Engineer: Which surface of the target does this nanobody cover? The target is a RanBP2-type domain-containing protein from Gammaproteobacteria.

Target sequence: MKLIYTNENRFIVNNIKNIIENTGIEITLKNEYIAGAAGDLSPFDTWLEIWVENEDYNKAMQIVDDIDNADNSHDWFCSNCHEKNNASFELCWQCQSERP

Starting nanobody: QVQLQESGGGLVQAGGSLRLSCAASRSLDDFVRMNWYRQPPGMQRELVATILDSGIINYADSVKGRFTISRDRARNTVYLQMNSLKPEDTGVYYCNAIEQKDDDDFFLAYWGQGTQVTVSS

Structure prediction before any mutation:
Amino acid sequence: MKLIYTNENRFIVNNIKNIIENTGIEITLKNEYIAGAAGDLSPFDTWLEIWVENEDYNKAMQIVDDIDNADNSHDWFCSNCHEKNNASFELCWQCQSERP
Amino acid sequence: QVQLQESGGGLVQAGGSLRLSCAASRSLDDFVRMNWYRQPPGMQRELVATILDSGIINYADSVKGRFTISRDRARNTVYLQMNSLKPEDTGVYYCNAIEQKDDDDFFLAYWGQGTQVTVSS
């Protein structure tokens, strides 16, 4: 399996996961890996990670790159919290409200 | 087997800048990701910035827009440029590298010794 995306914001990670899964790619979610570190992190303080099988890596990475490099001309603003959302998102990254 | 050496920490006034460096004893191509963590006084270590082998970069919300992670593959070095520093950025900053040994999800984590950053008000 290969790591394709991580972010502190779990809603952003879940939005990207949903976009990738809609293409038929199987996703595995993991928490941030810290082996042998003193002062271990709480599970709630770790970043969520998107992992895919090796054969899906190139396709999944293309989807992530397209989101990351998207032209912002079709971005939308949440009607509840007013945050700017990527054009590919169906749910607000801040409050999970549906796209108007 | 892998040594990570941080440098560039120090005492700086609020609003100032520092550039941290992390020199690796092996090629950066060996690692699937490189990270900067920090440990504020009396708190748990937290991920601040990550750069994946693919080039995907992300930051903790608390530093987004102020910190920039980068790498120089020719020098086996990862950097953290820290601008507009605040007293809450005070802590020990650690470089971390993750090596995937094989397809069985076997990972090794390497840590530097840390470099102290102190931001005075």

Analyst: It covers strands bearing target L3, Y5, K30, E49 and W51, neighbouring loops with M1, E32, Y33 and W47, and helical residues including N54 and M61. Numbering is sequential along each chain, with no antibody scheme. All structures and outcomes here are computed predictions of the interface, not measurements.

Engineer: What does the first round, N58W/D105E, do to the binder?

Analyst: It brings a large predicted loss. Binder N58 in CDR2 originally hydrogen-bonds to target Y5 and the T6 backbone, while D105 in CDR3 bonds to the M1 backbone and forms a salt bridge with K30. The variant cannot be placed reliably, though tryptophan plausibly overfills asparagine's polar niche.

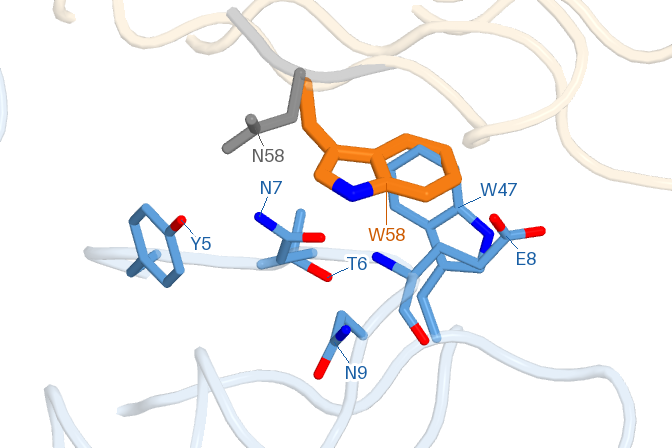
N58W, overlaid on the earlier pose near target Y5 and T6, with the old side chain gray, the new orange and target residues blue. Only one of the repeated predictions is pictured each time, with dashes for its possible hydrogen bonds; the text follows the consensus of the predictions, so the two can differ.

Engineer: And R33F/D105P?

Analyst: It underperforms badly in silico, with no dependable binding mode. Binder R33 in CDR1 lies against target L3 and pairs with E49. Phenylalanine and proline are uncharged, so neither that salt bridge nor the one to target K30 could survive.

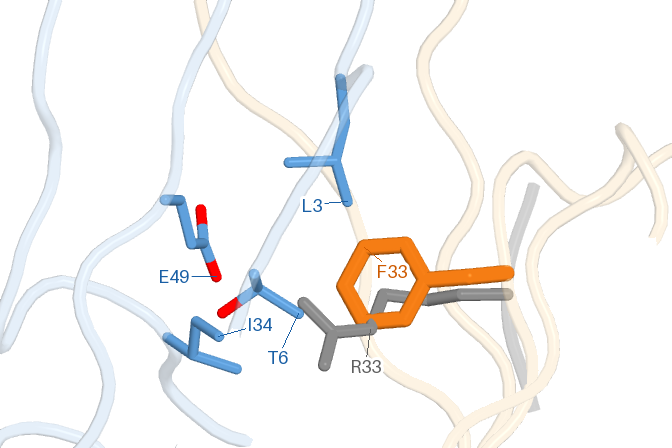
R33F beside target L3 and E49.

Engineer: What about D53Y/D103S?

Analyst: The prediction is essentially unchanged. Binder position 53 makes no lasting contact either way, and S103 gives up the hydrogen bond to target N54. Binder L52 gains contact with target Y5, while some framework packing goes. The starting design remains the running best.

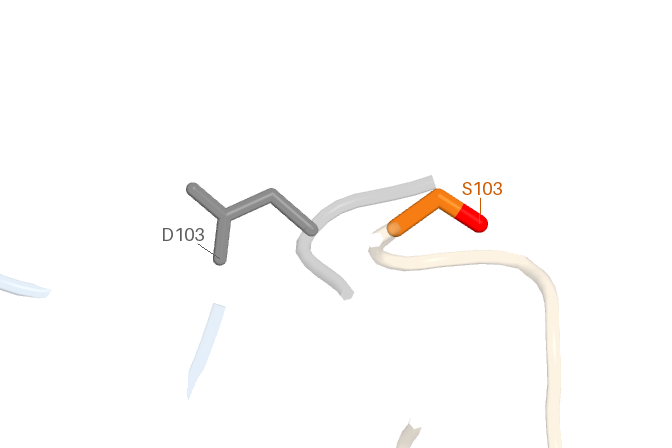
D103S, with the old binder laid onto the new pose and no target residue close enough to draw.

Engineer: How does L52M/N58M/Y59W fare?

Analyst: It comes out far behind in the prediction. In CDR2, binder L52 rests on target L3 and Y59 grazes W47. Methionine cannot reproduce binder N58's hydrogen bonds, a possible cause, but the variant's placement is too uncertain to tell.

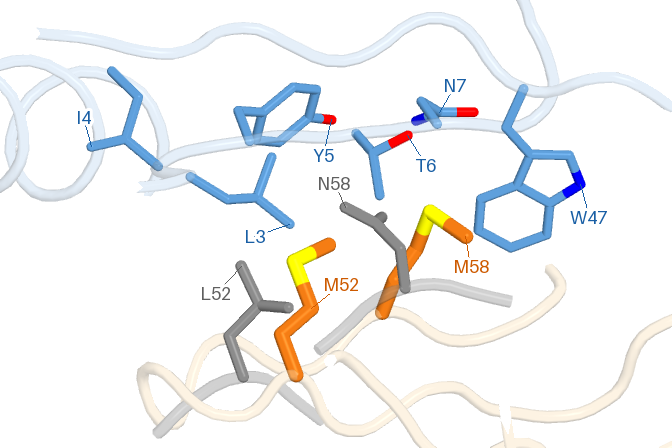
N58M and L52M near target L3, Y5 and T6.

Engineer: And L52W/I98V?

Analyst: This pair is predicted to bind much more weakly, and no trustworthy pose emerges. Binder I98 in CDR3 only skims target Y33, so I suspect the bulky indole replacing leucine against target L3.

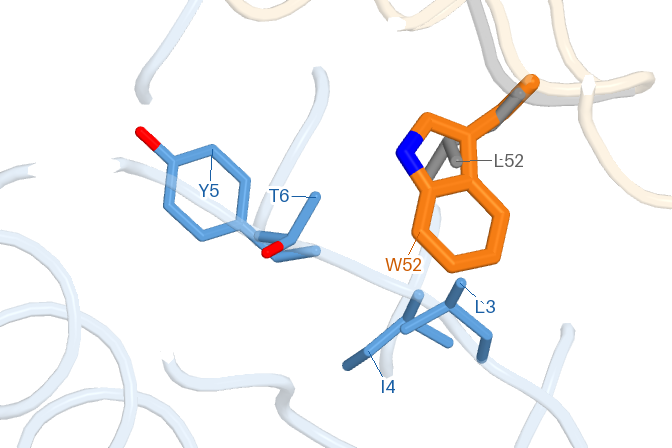
L52W, overlaid on the earlier pose near target L3 and Y5.

Engineer: What happens with I56L/Y59F?

Analyst: It outperforms the start in silico and becomes the running best. Binder I56 in CDR2 touches target Y5, M61 and V64, whereas leucine keeps only Y5. F59 brushes target W47 as tyrosine did. The pose shifts and the framework loses packing with target E32 and I34, so the contacts don't explain the gain.

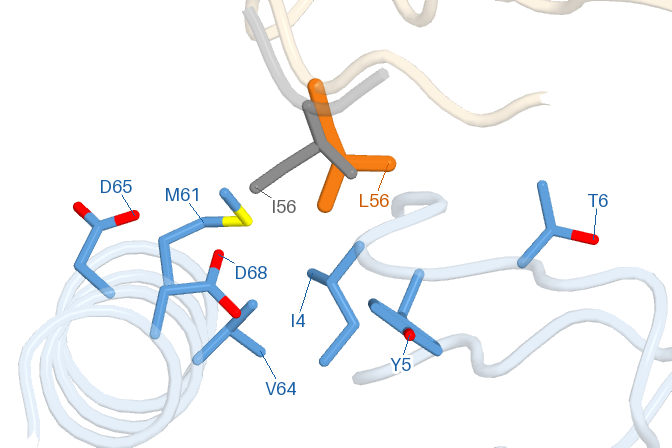
I56L among target Y5, M61 and V64.

Engineer: From there, D103S/D105E?

Analyst: It comes out level in the prediction and is not kept. Binder E105 preserves the salt bridge to target K30, suggesting either acid can serve. Position 103, now only lightly touching target M1 and N54, has little to lose.

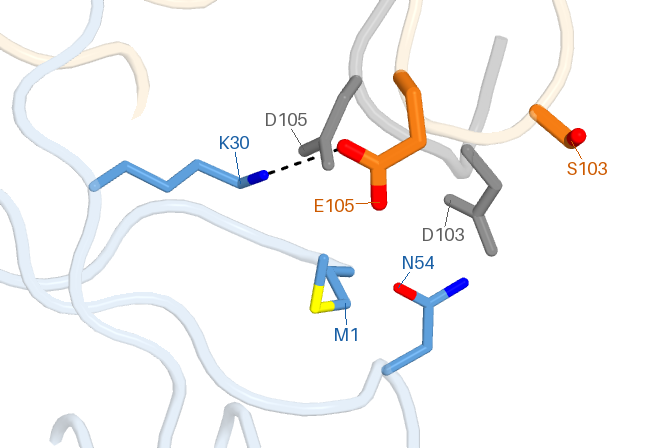
D105E and D103S near target M1, K30 and N54.

Engineer: What about F59I/D103L?

Analyst: That is a predicted loss. Binder I59 still grazes target W47, while L103 loses the faint contacts with M1 and N54. An exposed leucine or the missing aromatic ring might be costly, but such small contact changes settle little.

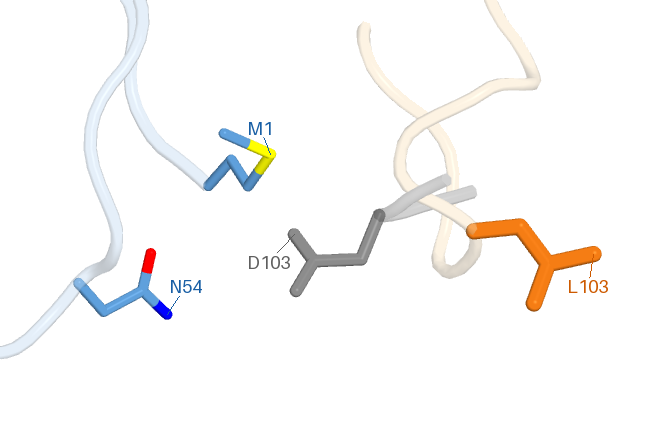
D103L near target M1 and N54.

Engineer: And L52V/N58Y?

Analyst: It is predicted to destabilize the complex severely, leaving the binder's position unresolved. Valine may fall short of target L3, and tyrosine may be too large to keep asparagine's bond to the target T6 backbone.

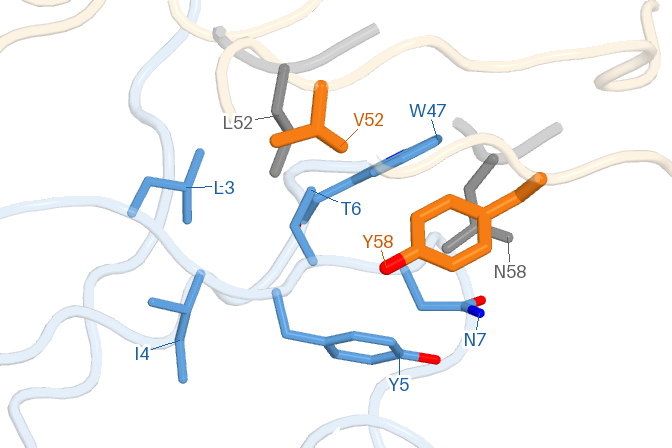
N58Y and L52V near target L3, Y5 and T6.

Engineer: Where does L52N/D105G land?

Analyst: Behind the running best in the prediction, and in a different pose. Binder N52 meets target F44 instead of L3, and G105 trades the K30 salt bridge for backbone hydrogen bonds to target Y5 and N7. Removing both a hydrophobic contact and a charge pair may release the original arrangement.

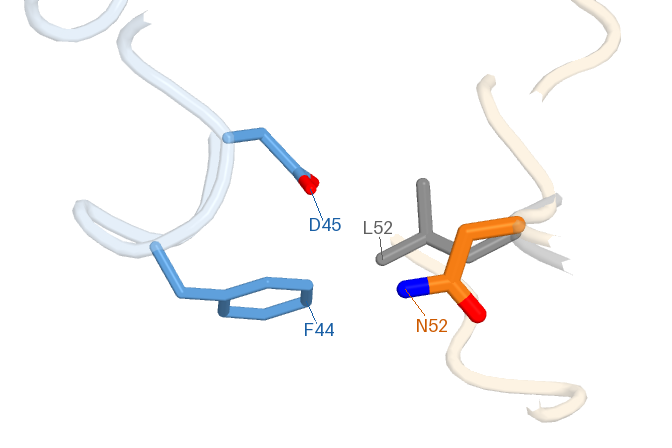
L52N near target F44 and D45, with the old binder laid onto the new pose.

Engineer: What does V32I/L108D do?

Analyst: It gives a predicted gain, and both edits carry forward. In CDR1, the longer isoleucine just reaches target W51, which valine did not. Position 108 in CDR3 stays clear of the target. Binder Y37 and L47 regain contact with target E32, and D103 bonds to N54 again. Neither edit can be credited alone.

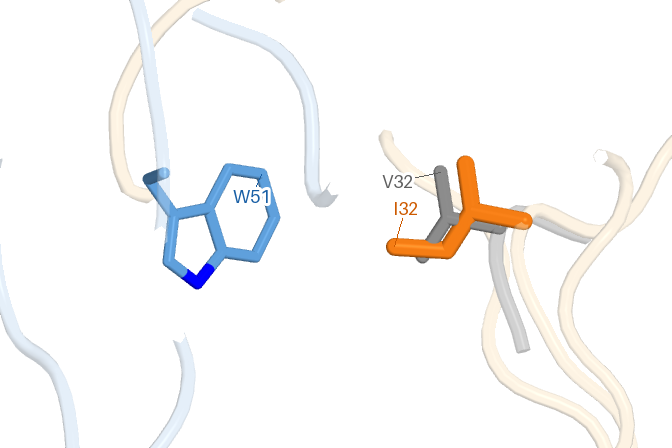
V32I beside target W51.

Engineer: And L52I/I98L/D103N?

Analyst: It underperforms in silico. Binder I52 still meets target L3, and L98 still skims Y33. But N103 loses the hydrogen bonds to target M1 and N54, and binder D105 loses its salt bridge to K30, so a loosened CDR3 may be responsible.

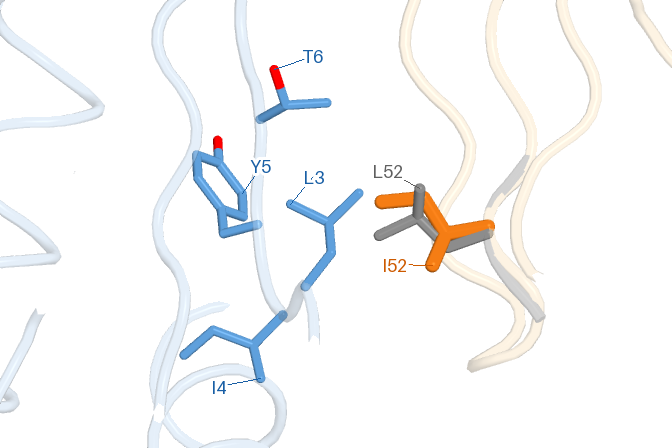
L52I near target L3 and Y5.

Engineer: How about D53Y/I57T/F106N?

Analyst: This set is predicted to bind more tightly and becomes the running best. Binder Y53 only brushes target Y57, as aspartate did, and positions 57 and 106 make no persistent contact. The benefit looks indirect: binder L52 and N58 engage target Y5, and Q100 settles against W51, although Y37's packing with target E32 and D103's bond to N54 go.

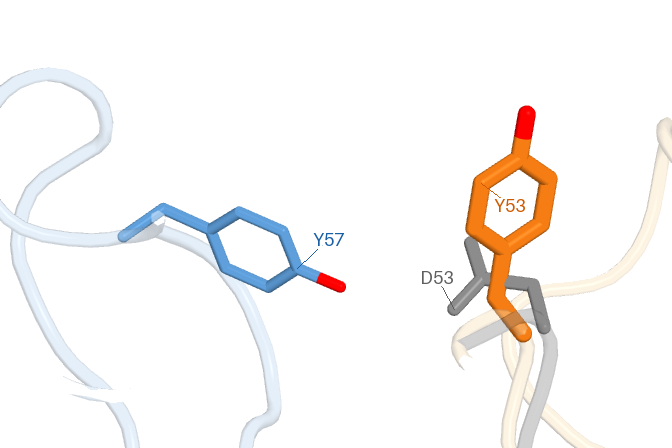
D53Y beside target Y57.

Engineer: What follows from R33H/Q100F/D103Q?

Analyst: A large predicted loss. Binder H33 touches target L3 but lacks the E49 salt bridge. F100 keeps contact with target W51, yet both it and Q103 lose hydrogen bonds to the M1 backbone. Binder N58's bond to target Y5 and CDR3's packing with Y33 also disappear. Hydrophobic contact apparently cannot replace these polar links.

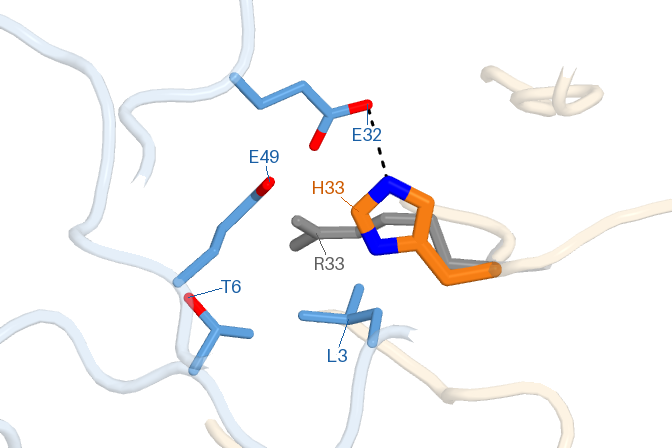
R33H near target L3 and E49.

Engineer: And I32F/L52Y?

Analyst: It falls far behind in the prediction, without a credible docking. Binder I32 by now sits against target W51, and L52 against L3 and Y5. Aromatic rings may be too bulky for one or both spaces.

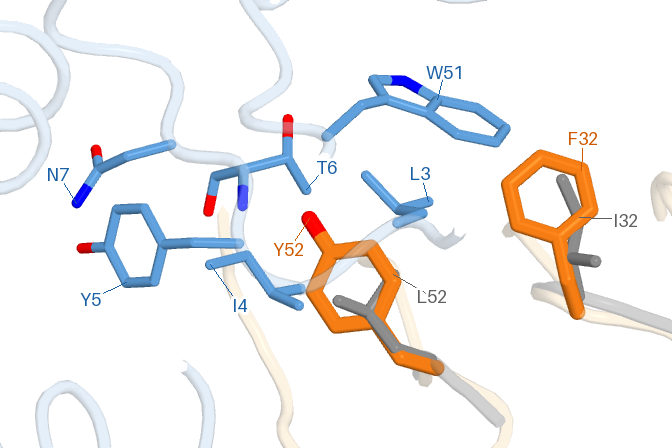
L52Y and I32F, overlaid on the earlier pose near target L3, Y5 and W51.

Engineer: What about R33D/L56M/F59I?

Analyst: It is predicted to bind far more weakly. Binder M56 retains contact with target Y5, and I59 still grazes W47. D33, however, only skims target L3 and I34, and the E49 salt bridge is gone. Charge reversal near that glutamate is the likeliest cause. Hydrogen bonds to target E32 and Y5 vanish too.

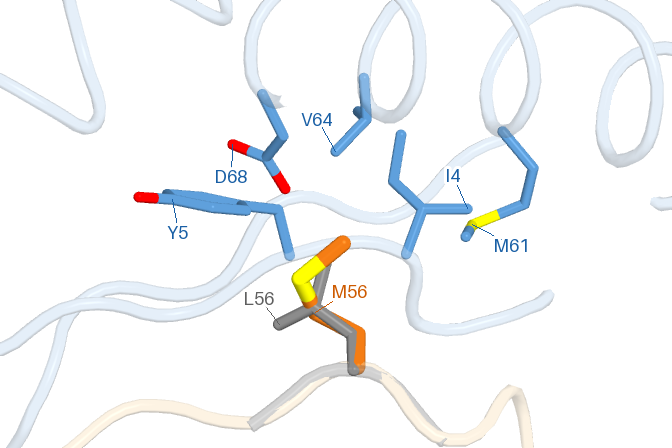
L56M near target Y5, M61 and V64.

Engineer: Which design is best overall?

Analyst: The one carrying V32I/D53Y/I56L/I57T/Y59F/F106N/L108D. It far outperforms the start in silico, with moderate confidence in the predicted interface.

Final nanobody: QVQLQESGGGLVQAGGSLRLSCAASRSLDDFIRMNWYRQPPGMQRELVATILYSGLTNFADSVKGRFTISRDRARNTVYLQMNSLKPEDTGVYYCNAIEQKDDDDNFDAYWGQGTQVTVSS

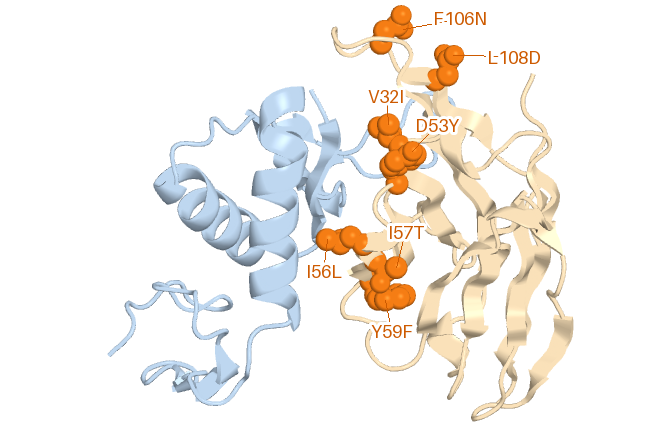
The final complex, with the target pale blue, the binder pale orange and side chains that differ from the start as orange spheres.

Engineer: So what does this target want from a binder?

Analyst: The predictions favor arginine at binder 33 for target E49, an acid at 105 for K30, and asparagine at 58 for Y5 and the T6 backbone. They favor medium aliphatic side chains too: leucine at 52 and 56 over target L3 and Y5, and isoleucine at 32 against W51. Binder Q100 and D103 bond to the target M1 backbone, though serine seems tolerated at 103 in earlier designs. Binder F107 lies against target Y33 and W51, while framework Y37, L47 and W111 meet E32, W47 and A37.

Edits always came in groups, so single-position lessons are inferences. Still, the predictions argue against removing either salt bridge, putting bulky rings at binder 52 or 58, or replacing L52 or N58 at all. The modelled gains come with those anchors intact and edits around their edges.